Researcher: The binder covers a mostly helical surface of a bAvd-like domain-containing protein, where aromatic and aliphatic side chains lie among charged ones.

The target is: MEDLKIRRKCEEMIAYGYVALRQFPKFERHVLAAEIRGSMWGVLRLIVVCNKRYHKKTTMQDLDAELDLLRSQVRTAFALQYIDLKKYETWSRHIDEIGRMIGGWFKSLSRGAGDA

The starting minibinder is: QKYLTALEIEFEMAQELMMDLLKEAEKEGNPDKAAELKKNFAEIMADMAEDIEEEEEEEEEEEEEQ

Modeller: The complexes are modelled, so every contact and binding outcome is a prediction. The binder meets that surface with two helices. Each trial makes substitutions in the template, the best binder so far.

Researcher: Do Glu8→Leu, Glu10→Asp and Glu43→Asp together damage the interface?

Modeller: No, they likely benefit binding, and this becomes the template. In helix 1, Asp10 keeps the hydrogen bond to target Tyr18 and salt bridge to target Arg37, and now packs against both. In helix 2, Asp43 still pairs with target Arg22, while position 8 makes no lasting contact. Shorter acids may seat the binder more snugly, but no single substitution can be credited.

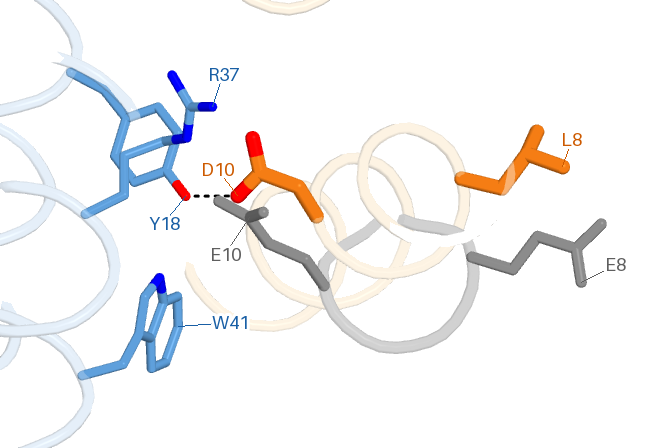
Glu10→Asp and Glu8→Leu with target Tyr18, Arg37 and Trp41; old side chains are gray, new ones orange and target residues blue. Dashes in these pictures mark polar contacts in a single prediction; the discussion ignores those that don't recur across predictions.

Researcher: Is the version with Asp10→Val and Met13→Tyr a better binder than the template?

Modeller: No, it is predicted to be far poorer, with no reliable placement on the target. Valine cannot reproduce Asp10's polar bonds, and tyrosine puts a rigid ring where methionine meets target Trp41. Either could be responsible.

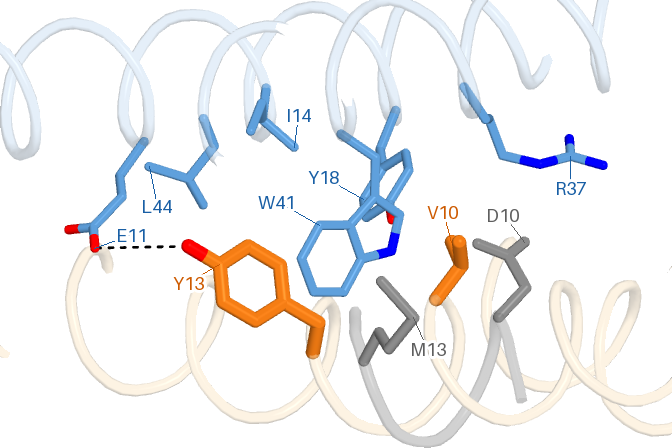
Asp10→Val and Met13→Tyr with target Tyr18, Arg37 and Trp41.

Researcher: Does Leu17→Asn outperform the template?

Modeller: No, it is expected to underperform badly. Leu17 rests against target Glu11, Ile14, Ala15 and Trp41. Asparagine gains a hydrogen bond to the Glu11 backbone but loses Ala15. Burying a polar amide in this largely nonpolar patch probably costs more than that bond repays.

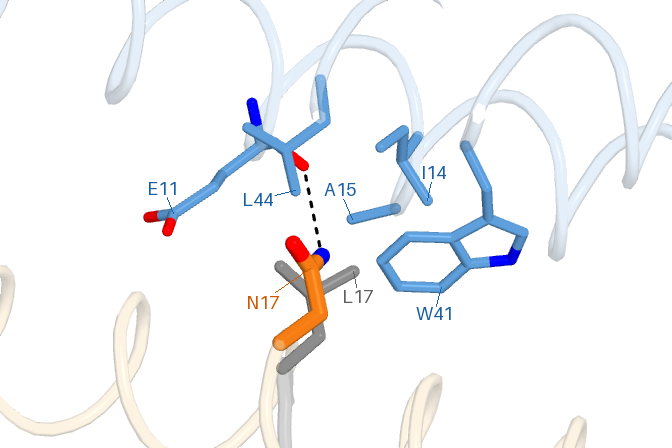
Leu17→Asn with target Glu11, Ile14, Ala15 and Trp41.

Researcher: Do Tyr3→Met, Met18→Asp and Glu55→Asp help or hurt?

Modeller: They hurt greatly in the prediction. Met3 still touches target His30, and Asp55 keeps its bonds to target Arg29 and His30. Asp18 gives up methionine's faint contact with target Tyr18, and binder Leu7 and Leu21 lose some packing. A charge beside the nonpolar patch is a plausible cause, though untested alone.

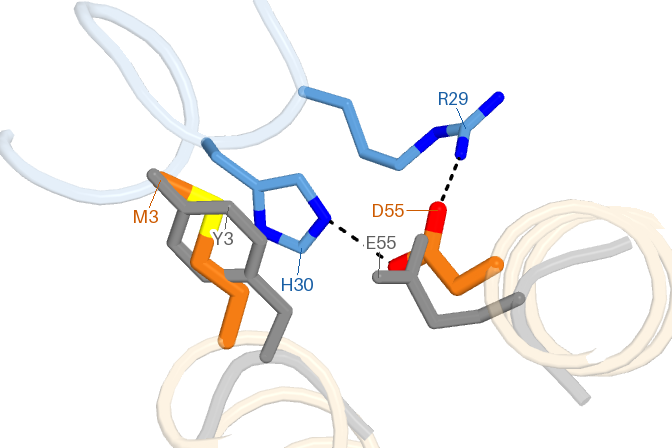
Glu55→Asp and Tyr3→Met with target Arg29 and His30.

Researcher: Would Ile44→Val raise or lower binding?

Modeller: Raise it, most likely, and Val44 enters the template. Both side chains contact target Tyr18, Val19 and Arg22, but binder Asp47 now packs against Arg22 too. Removing one carbon may let helix 2 settle closer.

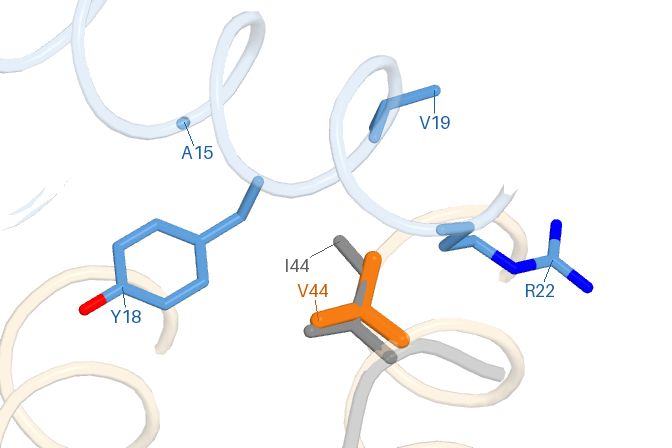
Ile44→Val with target Ala15, Tyr18, Val19 and Arg22.

Researcher: Do Tyr3→Leu and Leu17→Phe damage the interface?

Modeller: Yes, binding likely suffers severely. Both positions keep their partners, and binder Phe41 reaches target Tyr18. However, binder Leu7, Asp10 and Met18 lose packing against target Arg29, Arg37 and Tyr18, respectively, suggesting that helix 1 shifts.

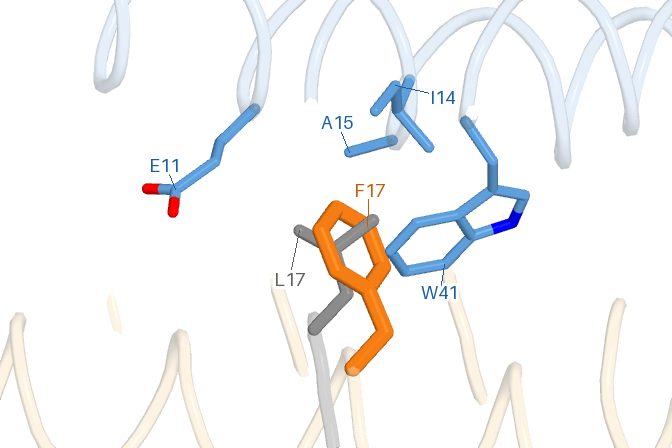
Leu17→Phe with target Glu11, Ile14, Ala15 and Trp41.

Researcher: Does Leu17→Phe alone make a better binder?

Modeller: No, a far poorer one is predicted, so the loss does not require Tyr3→Leu. The ring touches leucine's partners, but binder Asp10 stops packing against target Arg37, and binder Leu21 leaves target Glu11 and Glu12. Extra bulk probably props the helix away, so size seems to matter here as well as hydrophobicity.

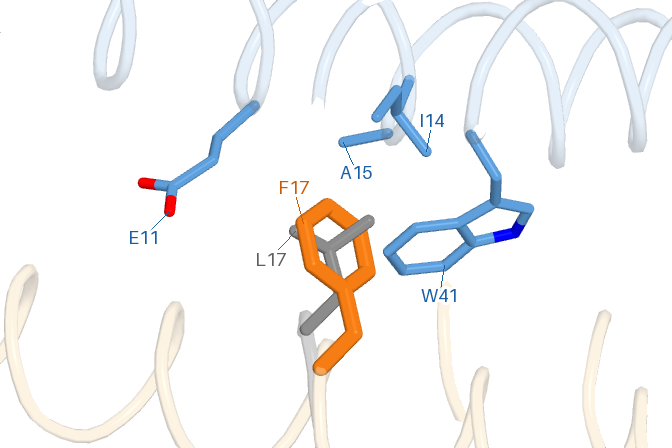
Leu17→Phe with target Glu11, Ile14, Ala15 and Trp41.

Researcher: Does the variant with Glu54→Ser and Glu58→Ala outperform the template?

Modeller: No, it likely underperforms. Glu54 forms salt bridges with target Lys26 and Arg29, and Glu58 with Lys26. The small, neutral replacements make no lasting contact, and binder Glu55 also loses its bonds. This basic edge appears to favor acidic partners.

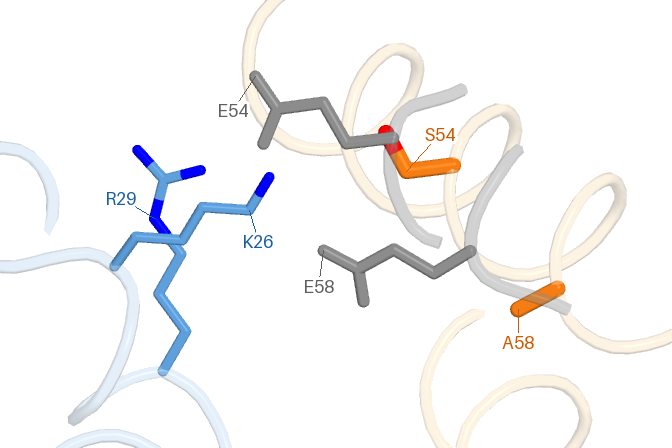
Glu54→Ser and Glu58→Ala with target Lys26 and Arg29.

Researcher: Do Ala6→Pro and Asp43→Glu help or hurt?

Modeller: They are predicted to hurt. Glu43 keeps the salt bridge to target Arg22 without aspartate's packing. Position 6 stays off the target, but proline disrupts helices, which may explain why binder Tyr3 loses target His30. The two effects cannot be separated.

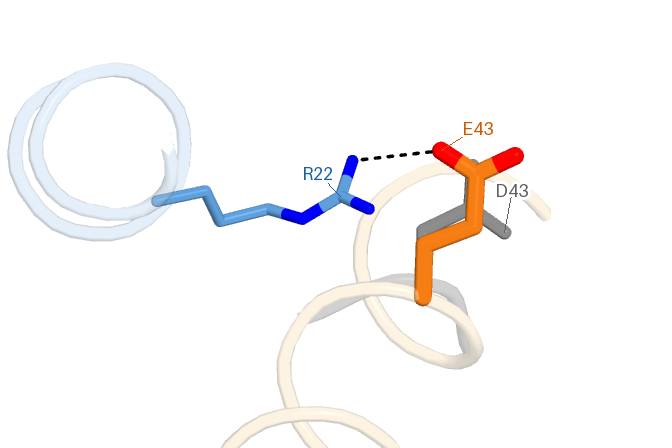
Asp43→Glu with target Arg22.

Researcher: Would Met13→Arg with Phe41→Met raise or lower binding?

Modeller: Raise it, most likely, and both join the template. Arg13 lies against target Trp41 as methionine does, and its charged tip could interact favorably with the ring. Met41 gives up phenylalanine's contact with target Ala15, and binder Met18 leaves target Tyr18. The contacts alone do not explain the gain.

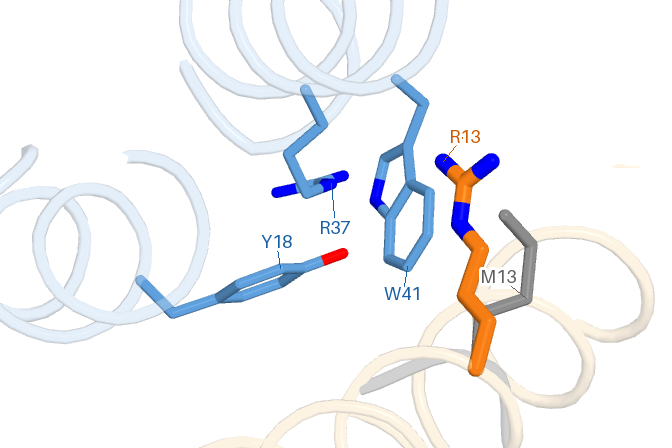
Met13→Arg with target Tyr18, Arg37 and Trp41.

Researcher: Do Tyr3→Leu and Met18→Phe damage the interface?

Modeller: No, binding likely holds, but the template stays. Leu3 keeps the contact with target His30. Where methionine only grazes target Ala15, Phe18 packs against Ala15 and Tyr18. More contact brings no evident net gain.

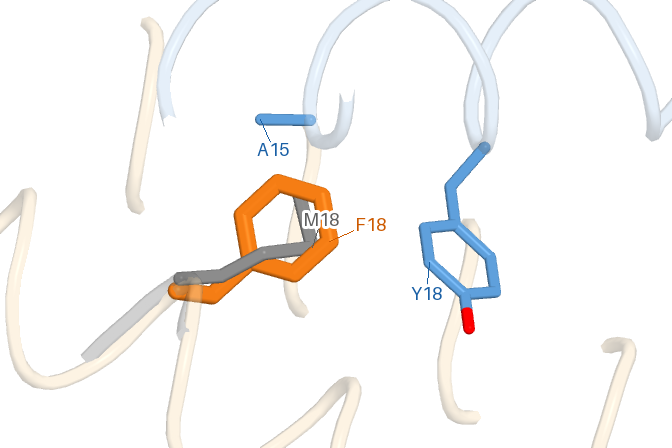
Met18→Phe with target Ala15 and Tyr18.

Researcher: Is the version with Asp10→Thr, Leu17→Met and Glu54→Asp a better binder?

Modeller: No, it is predicted to be far poorer, and its position is uncertain. Threonine removes the charge facing target Arg37, methionine reshapes the contact with the nonpolar patch, and aspartate shortens the reach toward target Lys26 and Arg29. Any could contribute.

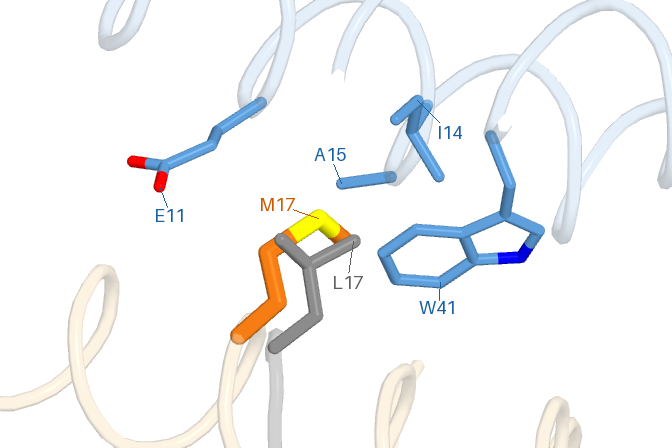
Leu17→Met with target Glu11, Ile14, Ala15 and Trp41.

Researcher: Does Asn40→Asp with Ala42→Asn outperform the template?

Modeller: No, they are expected to perform alike, so neither substitution is kept. Aspartate, shaped much like asparagine, still rests against target Val19, and position 42 stays clear of the target.

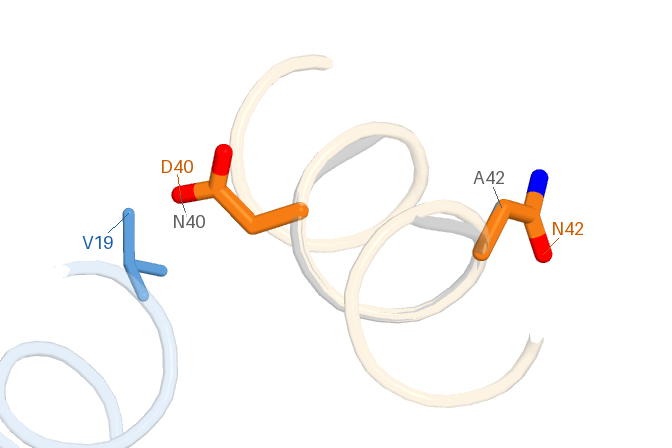
Asn40→Asp and Ala42→Asn with target Val19.

Researcher: Does Leu37→Phe help or hurt?

Modeller: Neither, in the prediction, so Leu37 stays. This helix 2 position makes no lasting target contact with either side chain, although binder Met18 now packs against target Ala15.

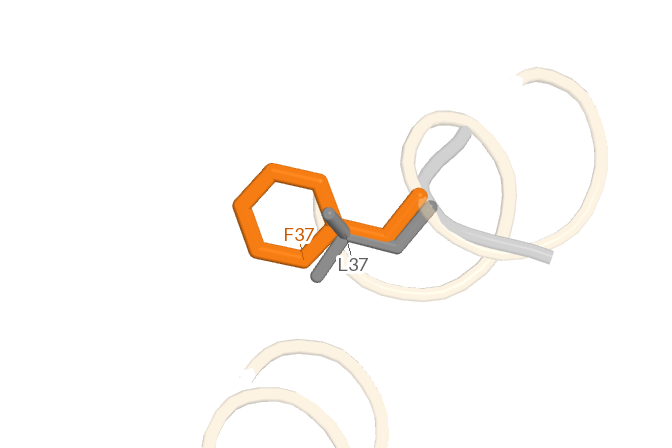
Leu37→Phe, with no target residue near enough to be drawn.

Researcher: Would Leu37→Phe with Met41→Phe raise or lower binding?

Modeller: Lower it, most likely. Phe37 reaches target Ala15 and binder Met18 gains packing, but position 41 stays off the target and binder Lys33 loses its salt bridge to target Glu12. Since Phe37 alone is neutral, restoring Phe41 seems responsible in this setting, perhaps because the neighboring rings crowd each other.

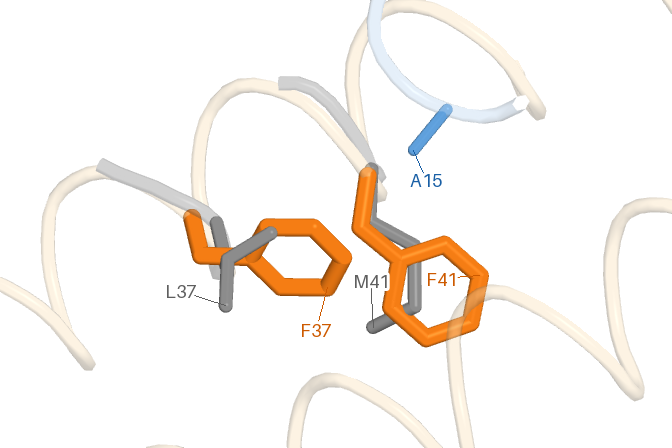
Leu37→Phe and Met41→Phe with target Ala15.

Researcher: Do Arg13→Met, Ala14→Ile and Glu24→Ser damage the interface?

Modeller: No, binding likely holds, and the template is unchanged. Met13 keeps target Trp41, which Ile14 now touches along with target Tyr18. Ser24 only brushes glutamate's partner, target Arg8, and binder Asp10 loses packing against target Arg37. Gains and losses may cancel.

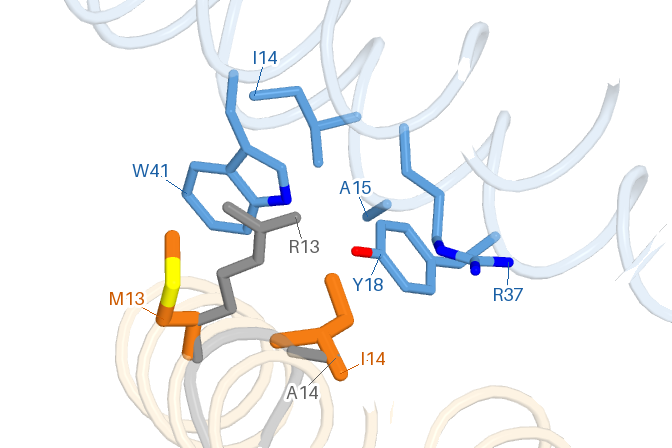
Ala14→Ile and Arg13→Met with target Tyr18, Arg37 and Trp41.

Researcher: Is the version with Leu7→Phe, Asp20→Gly and Lys33→Asp a better binder?

Modeller: No, it is predicted to be far poorer, with no trustworthy binding arrangement. Phe7 might crowd target Arg29 and His30, glycine could loosen helix 1, and Asp33 could repel target Glu12, which lysine attracts. These remain guesses.

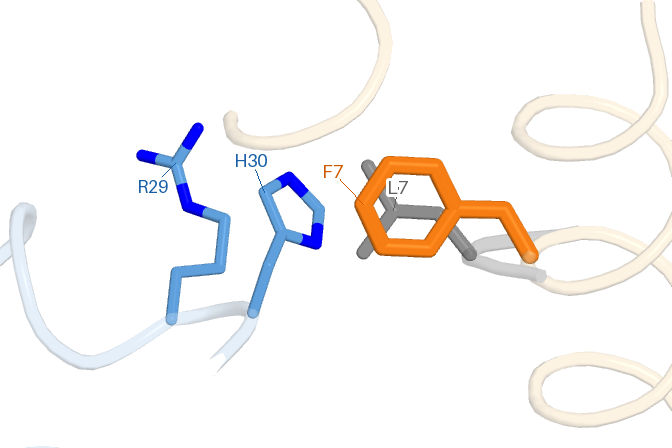
Leu7→Phe laid onto the template's pose, with target Arg29 and His30.

Researcher: Does the variant with Arg13→Glu, Ala14→Arg and Glu54→Tyr outperform the template?

Modeller: No, it likely underperforms by a wide margin, and how it would sit is unclear. It puts an acid beside target Trp41, a long charged chain where alanine meets target Tyr18, and a neutral ring in place of Glu54's salt bridges. The blame cannot be divided.

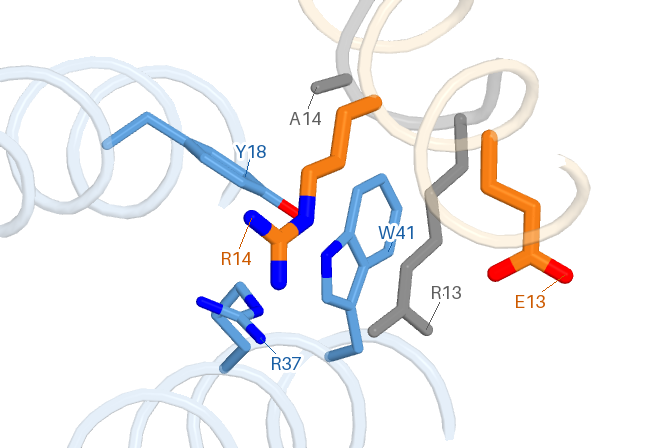
Ala14→Arg and Arg13→Glu laid onto the template's pose, with target Tyr18, Arg37 and Trp41.

Researcher: Which design is best overall?

Modeller: The one carrying Glu8→Leu, Glu10→Asp, Met13→Arg, Phe41→Met, Glu43→Asp and Ile44→Val. It is predicted to bind far better than the start, with a confidently modelled interface.

Its sequence is: QKYLTALLIDFERAQELMMDLLKEAEKEGNPDKAAELKKNMADVMADMAEDIEEEEEEEEEEEEEQ

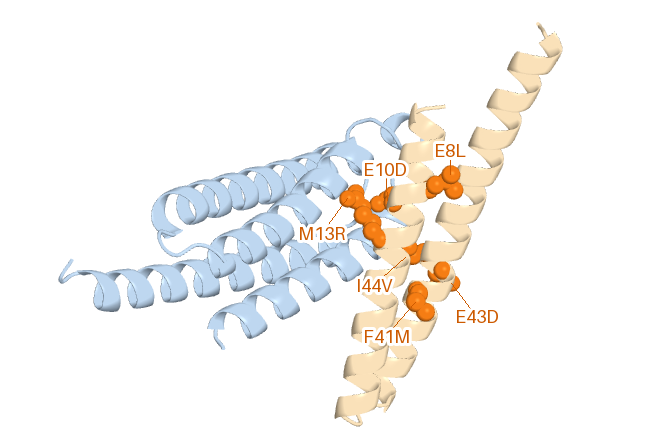
The final complex, with the target pale blue, the binder pale orange and side chains that differ from the start as orange spheres.

Researcher: What does this target want from a binder?

Modeller: The predictions favor a closely fitted nonpolar center surrounded by complementary charges. The clearest evidence is for leucine at binder position 17, against target Ile14, Ala15 and Trp41, and for compact valine at 44, against target Tyr18 and Val19. Arginine or methionine at 13 can cover target Trp41, while binder Leu7, Leu21 and Met48 extend the packing.

Around that center, the favored design has Asp10 bonding to target Tyr18 and Arg37, Asp43 and Asp47 facing target Arg22, acids at 51 and 54 along the target's Lys26 and Arg29 edge, and Lys33 opposite target Glu12. The support for these comes from contacts and combined substitutions, so it is less direct.

The predictions argue against asparagine or phenylalanine at 17 and, more tentatively, against removing the acids at 10 and 54, pairing rings at 37 and 41, or placing proline or glycine in helix 1. Added contact is no guarantee of better predicted binding, particularly when neighboring residues lose theirs.